Refining a nanobody against a GYD domain-containing protein

The surface that this nanobody covers on its target, a GYD domain-containing protein from a Chloroflexota bacterium, is largely helical, with hydrophobic side chains bordered by a few charged ones. All structures and binding effects here are computed estimates that experiments would have to confirm.

Target sequence: MAYFLIQATYKPESWANQIEDPRSVEDRIRPAIQALGGRLDSAYYAFGEADVVAIAEFPSNDSAGAFSVMVTAAGAVKSVKTTPLMTVNEGMEMMKKAGKSAGKYKAPLSAQKVTSG

Starting nanobody: QVQLQESGGGLVQPGGSLRLSCSASGSTFSFNFMGWYRQALGKQRELVANIALGGSTYYIDSVKGRFTISRDNAKNMVYLQMNSLKPEDTAVYFCNALRAIRGRPLDFAQYWGQGTQVTVSS

Folding the sequences together gives this model.
């Protein structure tokens, strides 16, 4: 399972339809996410570039991509962006790998020179 | 209007097999997804397997290699072949179907069957 950030922008007609029949965005999207083997973590309305921001887990890029295609094919969004995420722990391991390959990074205690000599 | 009806549940010994069927009536359209969820006593309902209109399948890890989902789009049927059944597979199994509502954002009509009991016990 991997985490994905999903950002969608609605068409004006979609907003009009939602005003007429308001329903929880979580209740709308959770069944499709679950059907693709995923789990909805959180969802928010946003009033910037994106209108809805959600975090979900999917078992693969294929599953996350399928969700994005389904959203697009429904014809209700201007755009959807799906960004793979790394947890903070995964980011820490990435930094350790980069340090080892670059020759500048030492083990987690290497910020202090252990072998003074 | 749309009604889902499950069949094929029952009592079976560990290692046994069952085939669940679900028919959708009252619909003139195909569903984007059809699938099976299960709910064991005292537990929340969980996805078991799902199959998209195009044939792509998903299974939870605990049933991979043992269960096979299939669908017949012309008949609006979905099937779950359950092999090598284990006591932890004991649950009420629910048929589920999803239809994307065109022109509405991220909105799906969701339909459920009444459930069929599967009991795996020696």
């Amino acid at each position: 399972m991997a985490y994905f950030l999903i950002q969608a922008t609605y068409k004006p007609e979609s907003w009009a339809n939602q005003i007429e029949d308001p329903r929880s965005v979580e209740d709308r999207i959770r069944p499709a996410i679950q059907a693709l083997g995923g789990r909805l973590d959180s969802a928010y309305y946003a009033f910037g570039e994106a209108d809805v921001v959600a975090i979900a887990e999917f078992p693969s890029n294929d599953s996350a991509g399928a969700f994005s295609v389904m959203v697009t094919a429904a014809g209700a969004v201007k755009s959807v962006k799906t960004t793979p995420l790394m947890t903070v722990n995964e980011g820490m391991e990435m930094m350790k790998k980069a340090g080892k390959s670059a020759g500048k990074y030492k083990a987690p205690l290497s910020a202090q020179k252990v072998t003074s000599g | 209007q749309v009604q889902l009806q499950e069949s094929g549940g029952g009592l079976v010994q560990p290692g046994g097999s069952l085939r669940l069927s679900c028919s959708a009536s009252g619909s003139t359209f195909s569903f984007n997804f059809m699938g099976w969820y299960r709910q064991a006593l005292g537990k929340q309902r969980e996805l078991v397997a799902n199959i998209a209109l195009g044939g792509s399948t998903y299974y939870i890890d605990s049933v991979k290699g043992r269960f096979t989902i299939s669908r017949d789009n012309a008949k609006n049927m979905v099937y779950l072949q359950m092999n090598s059944l284990k006591p932890e597979d004991t649950a009420v199994y629910f048929c589920n179907a999803l239809r994307a509502i065109r022109g509405r954002p991220l909105d799906f009509a969701q339909y459920w069957g009444q459930g069929t009991q599967v009991t795996v016990s020696s």

Numbering runs sequentially along each chain, without an antibody scheme. Binder positions 32 and 33 lie in CDR1, 50 and 58 in CDR2, and 98 to 110 in CDR3, which supplies most of the starting interface. Each trial mutates the incumbent, the best binder so far.

When p.Leu98Thr/p.Arg104Lys/p.Leu106Tyr is applied in trial 1, contact with the target should weaken. In the incumbent, Leu98 rests on target Pro31, Arg104 forms a salt bridge with target Asp21, and Leu106 meets target Ile29 and Val71. Lysine keeps the charge, but both leucine sites become more polar, which may suit their partners poorly. The variant cannot be placed reliably, so its own contacts are unknown.

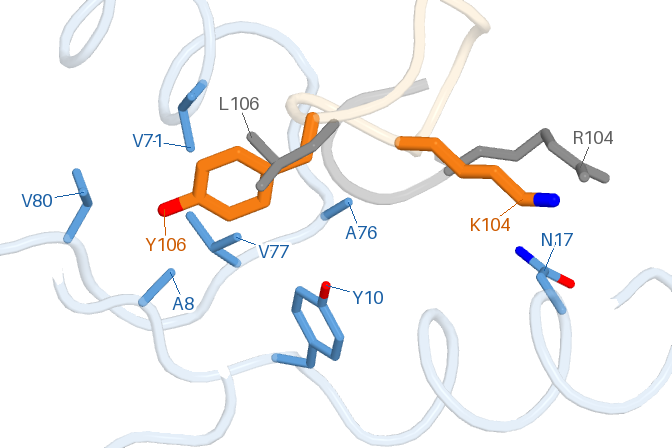
Mutations p.Leu106Tyr and p.Arg104Lys laid onto the incumbent's pose near target Tyr10, Asn17 and Val71, with old side chains gray, new ones orange and target residues blue. Each close-up shows one of several predicted models, with close polar atoms joined by dashes; some don't hold up in repeat predictions, and the text doesn't count them.

Trial 2 examines p.Phe33Trp/p.Tyr58Phe. Predicted binding is diminished. Phe33 lies against target Ala35, Leu36 and Met70, and Tyr58 against target Leu36, Gly37 and Pro59. Tryptophan may be too bulky for the first site, but the model is too uncertain to separate that from the loss of the tyrosine hydroxyl.

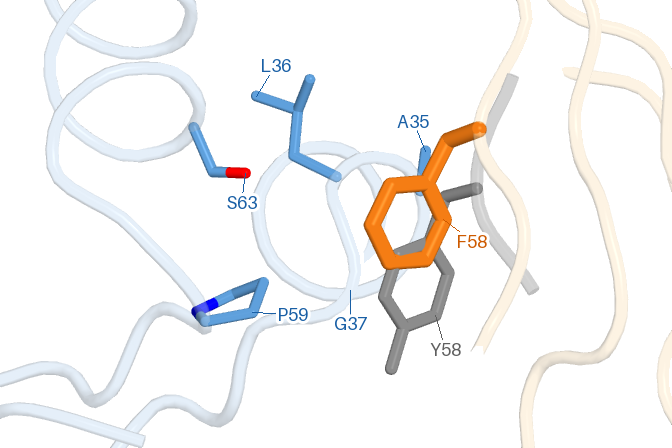
Mutation p.Tyr58Phe beside target Leu36, Gly37 and Pro59.

Relative to the incumbent, p.Asn50Phe/p.Gly103Val/p.Phe108Thr in trial 3 makes the modelled interaction weaker. Asn50 hydrogen-bonds to the backbone of target Ala35, Gly103 uses its own backbone to bond with target Asn17, and Phe108 covers target Ala32 and Met70. No dependable arrangement emerges. Removing a hydrogen-bonding side chain, restricting the loop and shrinking a hydrophobic contact could each contribute.

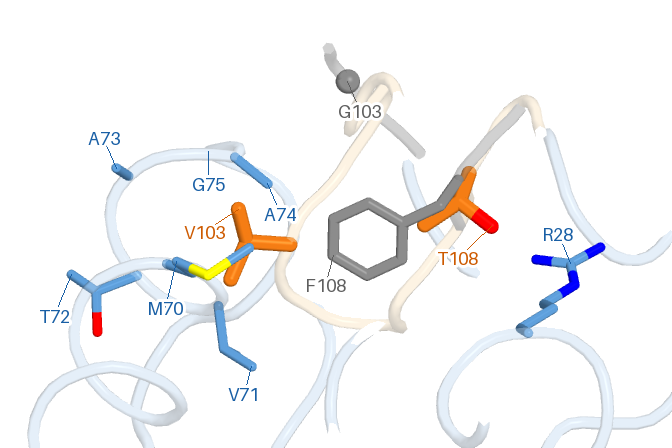
Mutations p.Gly103Val and p.Phe108Thr laid onto the incumbent's pose near target Met70, Val71 and Ala74.

Trial 4 modifies the binder through p.Ala100Val, and its predicted affinity falls. Ala100 has no steady contact with the target, and the variant's position is unresolved, so contacts do not explain this. A branched side chain may disturb the shape of CDR3.

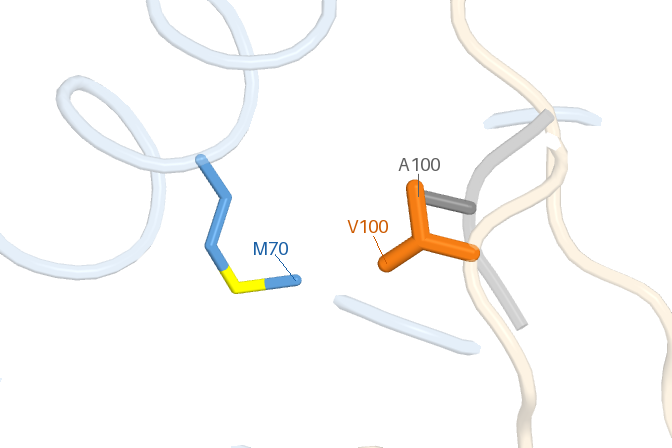
Mutation p.Ala100Val near target Met70.

When p.Asp107Lys is applied in trial 5, binding should weaken. Asp107 forms a salt bridge with target Arg23 and leans on target Arg28. The variant has no trustworthy placement, but the likely cause is clear: a positive charge replaces a negative one beside two arginines.

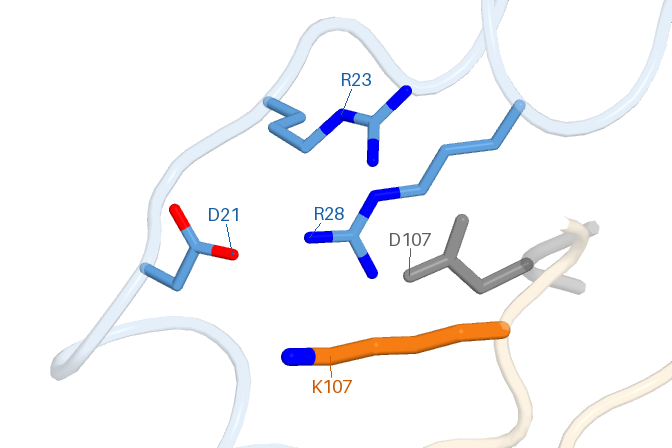
Mutation p.Asp107Lys laid onto the incumbent's pose near target Asp21, Arg23 and Arg28.

Trial 6 examines p.Pro105Ser/p.Leu106Trp/p.Gln110Tyr, which diminishes computed binding. Pro105 nestles among target Tyr10, Ser14, Gln18 and Ala76, Leu106 fills the neighbouring hydrophobic site, and Gln110 touches target Pro31. Serine gives up proline's rigidity while two large rings need room. Either could explain why the complex is poorly defined.

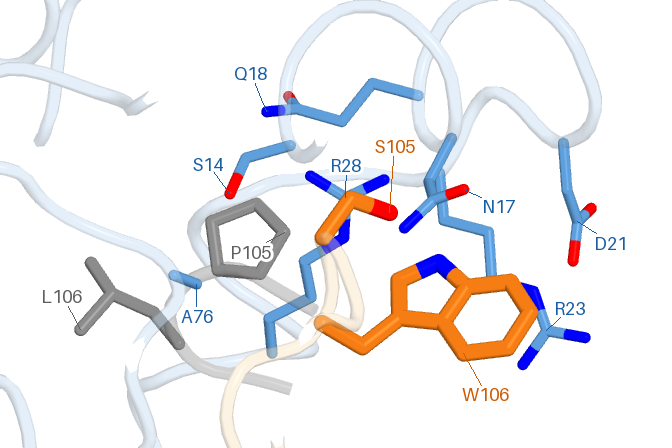
Mutations p.Pro105Ser and p.Leu106Trp near target Ser14, Gln18 and Arg28.

Relative to the incumbent, p.Phe33Thr/p.Asn50Arg/p.Arg102Tyr in trial 7 makes the predicted interaction weaker. Threonine offers less hydrophobic surface than Phe33, and arginine is much longer than Asn50, which reaches the backbone of target Ala35. Arg102 has no steady partner to lose. With no reliable model of the variant, the cause stays open.

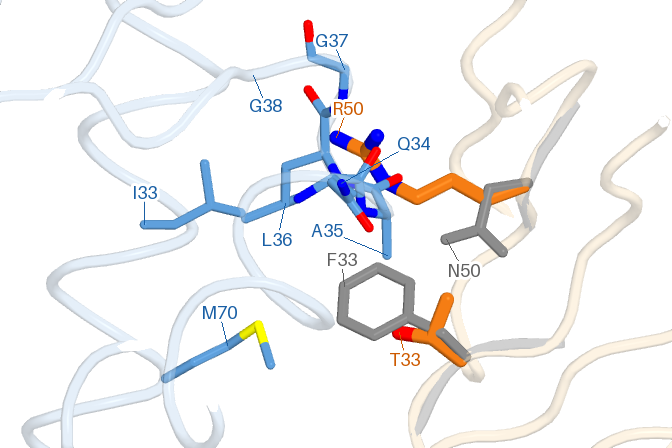
Mutations p.Phe33Thr and p.Asn50Arg laid onto the incumbent's pose near target Ala35, Leu36 and Met70.

Trial 8 modifies the binder through p.Arg104Tyr, and its predicted affinity rises. Arg104 pairs with target Asp21 but also sits near the like charge of target Arg28. Tyrosine gives up both relationships and lies against target Glu13, Ser14, Asn17, Gly75 and Ala76. Its neighbours shift too: Pro105 trades target Ala76 for Arg28, while Leu106 leaves target Ile29, touches Ala74 and gains a backbone hydrogen bond to Arg28. Broader packing and less repulsion plausibly outweigh the lost salt bridge. This variant becomes the incumbent.

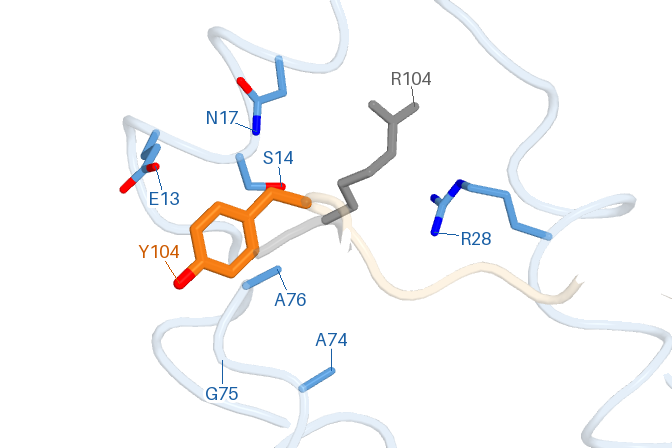
Mutation p.Arg104Tyr among target Glu13, Ser14, Asn17 and Ala76.

When p.Tyr58Leu/p.Tyr104Arg/p.Leu106Met is applied in trial 9, contact with the target should strengthen greatly. Position 58 moves from target Gly37 and Pro59 to Leu36, and the restored Arg104 regains its salt bridge with target Asp21. Met106 exchanges leucine's contacts with target Val71 and Ala74 for Ala8, Tyr10, Ile29 and Val52, reaching the target's strands. The backbone bond to target Arg28 passes from position 106 to Pro105, and Leu98 adds target Ala32.

A flexible, unbranched methionine may enter a hydrophobic recess that leucine cannot, although no trial separates it from Leu58. The best residue at 104 may also depend on its neighbours. All three mutations are carried forward.

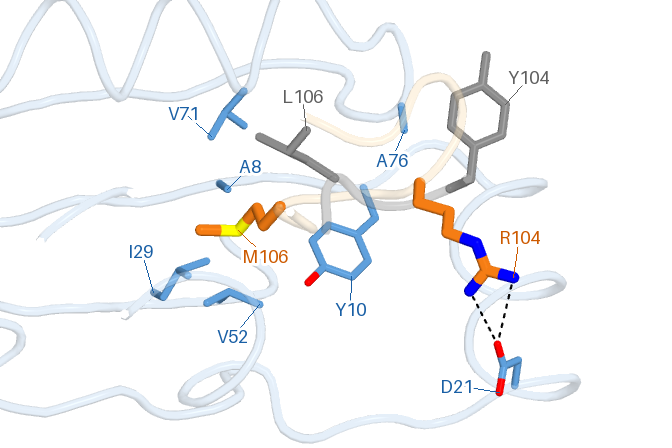
Mutations p.Leu106Met and p.Tyr104Arg with target Ala8, Tyr10, Asp21, Ile29 and Val52.

Trial 10 examines p.Asn32Leu/p.Asn50Met/p.Arg104His. Predicted binding is sharply diminished. Asn32 touches target Met70, Asn50 bonds to target Ala35, and Arg104 pairs with target Asp21. Methionine cannot donate that hydrogen bond, and histidine is shorter than arginine and mostly neutral. Both polar links are probably lost, though the variant's placement is uncertain.

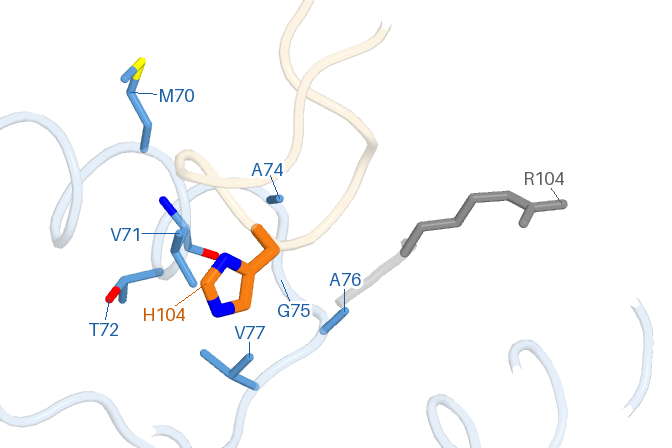
Mutation p.Arg104His laid onto the incumbent's pose near target Ala74, Gly75 and Ala76.

Relative to the incumbent, p.Leu98Trp in trial 11 makes the modelled interaction far weaker. Leu98 fits against Pro31 and Ala32 on a target helix. The variant finds no convincing fit, which suggests that this spot lacks room for a rigid double ring.

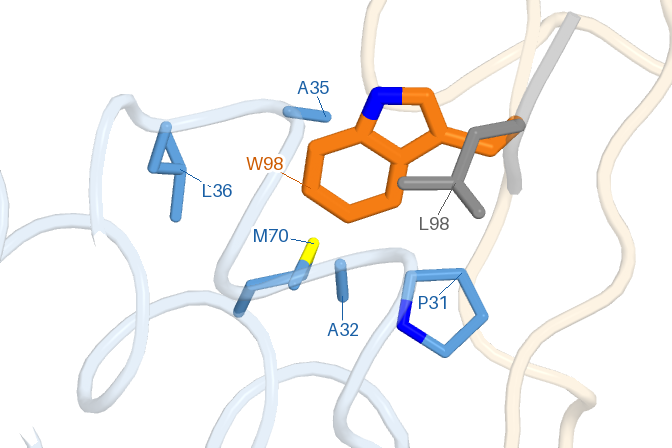
Mutation p.Leu98Trp near target Pro31, Ala32 and Ala35.

Trial 12 modifies the binder through p.Asn32Ile/p.Pro105Ile, and its predicted affinity falls steeply. Asn32 adjoins target Met70, while Pro105 combines close packing around target Tyr10 with its backbone bond to target Arg28. The new contacts are undetermined, but isoleucine may fail to hold the loop shape that proline sets.

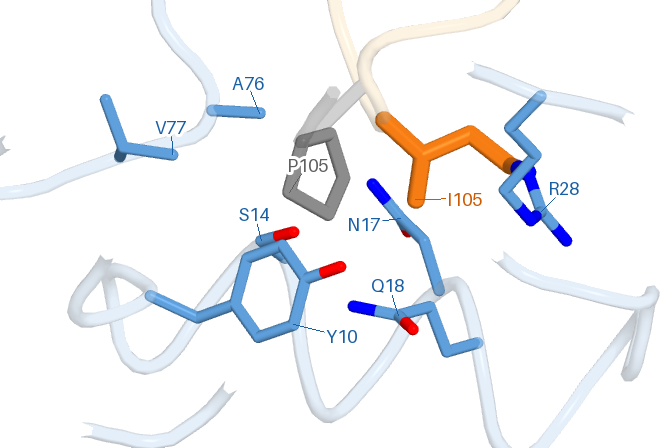
Mutation p.Pro105Ile near target Tyr10, Ser14, Gln18 and Arg28.

When p.Asn50Val/p.Ile101Arg/p.Arg102His is applied in trial 13, binding should weaken greatly. Ile101 and Arg102 only graze target Ala74, whereas valine removes the amide that bonds to target Ala35. That loss is a reasonable suspect, but the unresolved complex leaves room for effects on CDR3.

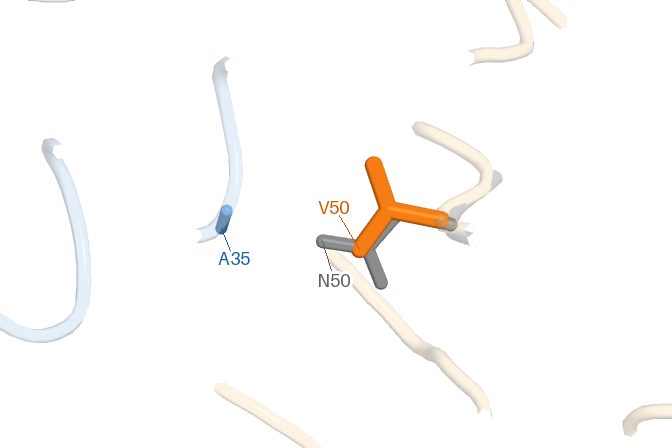
Mutation p.Asn50Val laid onto the incumbent's pose beside target Ala35.

Trial 14 examines p.Phe33Leu/p.Ala109Glu. Predicted binding is enhanced. Leu33 keeps phenylalanine's partners, target Ala35, Leu36 and Met70, and position 109 has no steady contact before or after. Binder Ala100 now reaches target Met70, so a smaller hydrophobic residue at 33 may let the surfaces settle closer. Neither mutation is tested alone, and both join the incumbent.

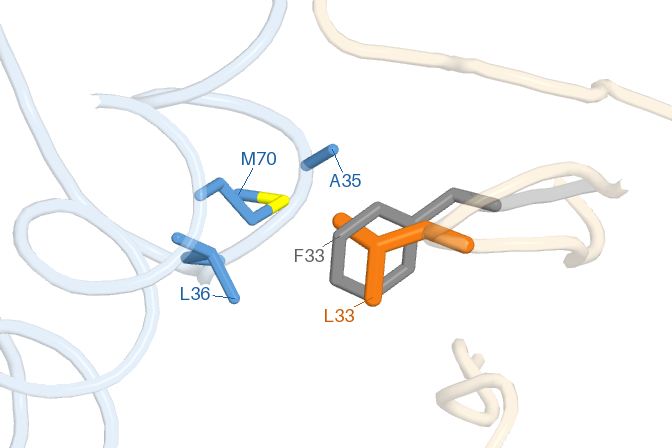
Mutation p.Phe33Leu against target Ala35, Leu36 and Met70.

Relative to the incumbent, p.Leu98Thr/p.Phe108Asn/p.Gln110Leu in trial 15 makes the computed interaction far weaker. Phe108 by now sits among target Ile29, Ala32, Phe67, Met70 and Val71, with Leu98 nearby, while Gln110 only brushes target Pro31. Small polar residues at 98 and 108 would probably leave this hydrophobic patch poorly covered, and no clear binding mode appears.

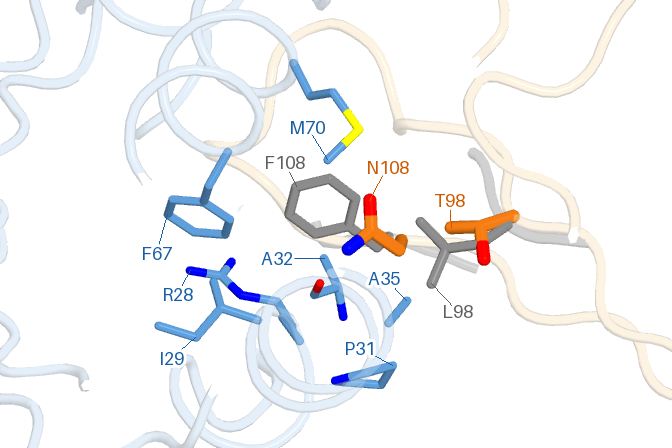
Mutations p.Phe108Asn and p.Leu98Thr laid onto the incumbent's pose near target Ile29, Pro31, Phe67 and Met70.

Trial 16 modifies the binder through p.Leu98Met/p.Ala100Ser/p.Phe108Arg, and its predicted affinity drops sharply. Methionine keeps position 98 hydrophobic, but serine adds polarity beside target Met70, and arginine brings a charge to the patch that Phe108 fills. Burying that charge is likely to be costly, though the model cannot settle where it goes.

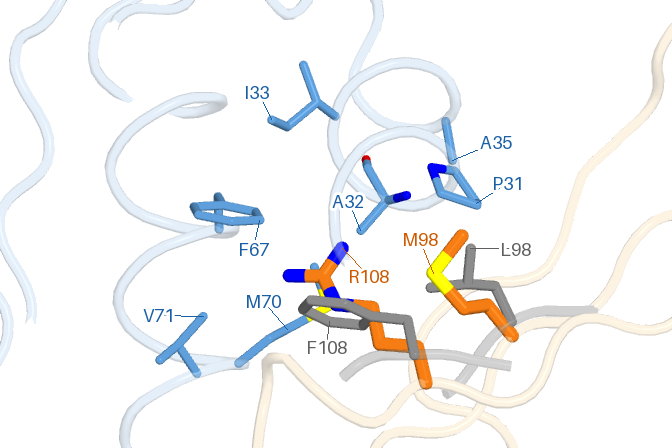
Mutations p.Phe108Arg and p.Leu98Met laid onto the incumbent's pose near target Ala32, Phe67 and Val71.

When p.Asn50His/p.Arg104Gly/p.Asp107Phe is applied in trial 17, contact should weaken greatly. The mutations remove the binder's charged partners for target Asp21 and Arg23 and replace its hydrogen-bond donor to target Ala35. These combined losses may be why the variant cannot be positioned with confidence.

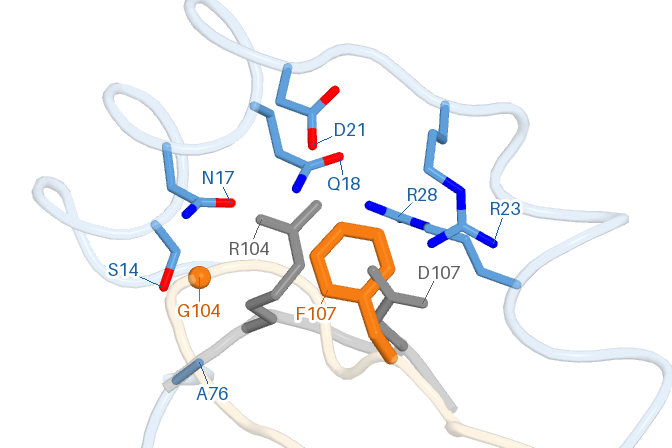
Mutations p.Arg104Gly and p.Asp107Phe laid onto the incumbent's pose near target Asp21, Arg23 and Arg28.

Trial 18 examines p.Leu58Phe/p.Gly103Glu/p.Pro105Ser, which greatly diminishes expected binding. Leu58 touches target Leu36, Gly103 now makes a backbone-to-backbone hydrogen bond with target Ala74, and Pro105 sits against target Tyr10. Replacing both glycine and proline could reshape this stretch of CDR3, although the variant's geometry is unreliable.

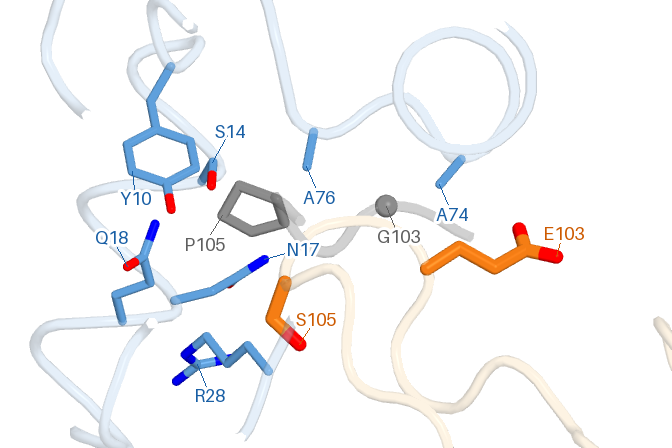
Mutations p.Pro105Ser and p.Gly103Glu near target Tyr10, Gln18 and Ala74.

Relative to the incumbent, p.Leu33Phe/p.Met106Asp/p.Asp107Glu in trial 19 makes the predicted interaction far weaker. Phenylalanine returns to the site by target Leu36, and glutamate lengthens the acid facing target Arg23. Aspartate at 106 seems the harshest change, bringing a charge to methionine's recess beside target Ile29 and Val52. The variant's contacts remain uncertain.

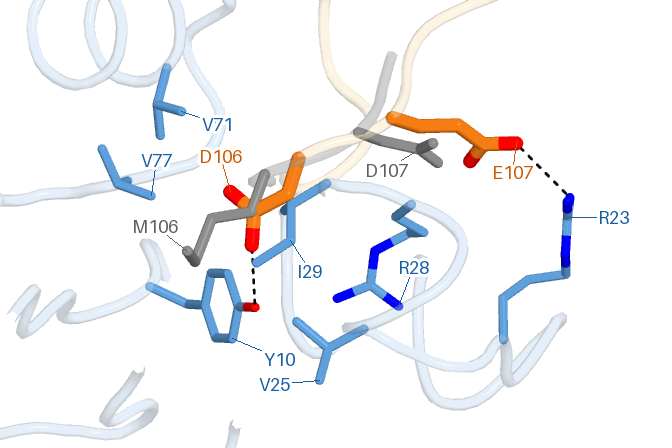
Mutations p.Met106Asp and p.Asp107Glu near target Tyr10, Arg23 and Ile29.

The best design overall comes from trial 14 and differs from the start by p.Phe33Leu/p.Tyr58Leu/p.Leu106Met/p.Ala109Glu. Its interface is modelled with confidence, and its predicted binding is far stronger than the starting nanobody's.

Final nanobody: QVQLQESGGGLVQPGGSLRLSCSASGSTFSFNLMGWYRQALGKQRELVANIALGGSTLYIDSVKGRFTISRDNAKNMVYLQMNSLKPEDTAVYFCNALRAIRGRPMDFEQYWGQGTQVTVSS

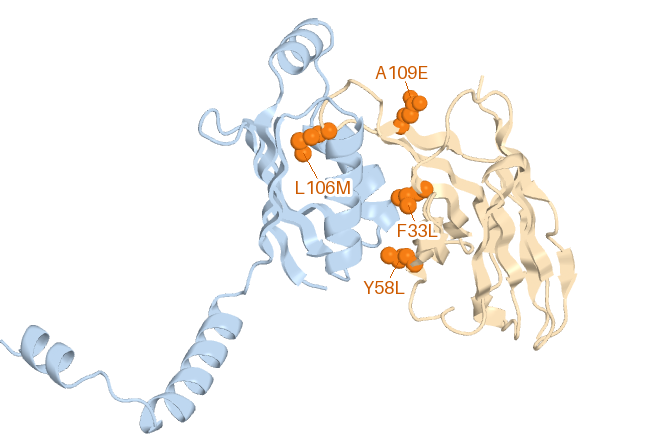
The whole final complex, with the target pale blue, the binder pale orange and side chains that differ from the start as orange spheres.

For this target, the predictions favor a hydrophobic core supplied by CDR3: flexible Met106 reaching target Ala8, Tyr10, Ile29 and Val52, aromatic Phe108 on the patch around target Phe67 and Met70, and medium-sized Leu98 on target Pro31 and Ala32. Gly103 and Pro105 add backbone hydrogen bonds and probably shape the loop. At the edge, the preferred design pairs acidic Asp107 with target Arg23 and Arg104 with target Asp21, though tyrosine at 104 does better in the starting context. In CDR1 and CDR2, it places leucines at 33 and 58 against target Leu36, with Asn50 bonding to the backbone of target Ala35.

The clearest things to avoid, each tested alone, are tryptophan at 98, valine at 100 and lysine at 107. Large rings or an acid at 106, polar residues at 108, and replacements of Asn50, Gly103 or Pro105 also accompany weaker predicted binding, but only in combination with other mutations, so those cautions are less certain.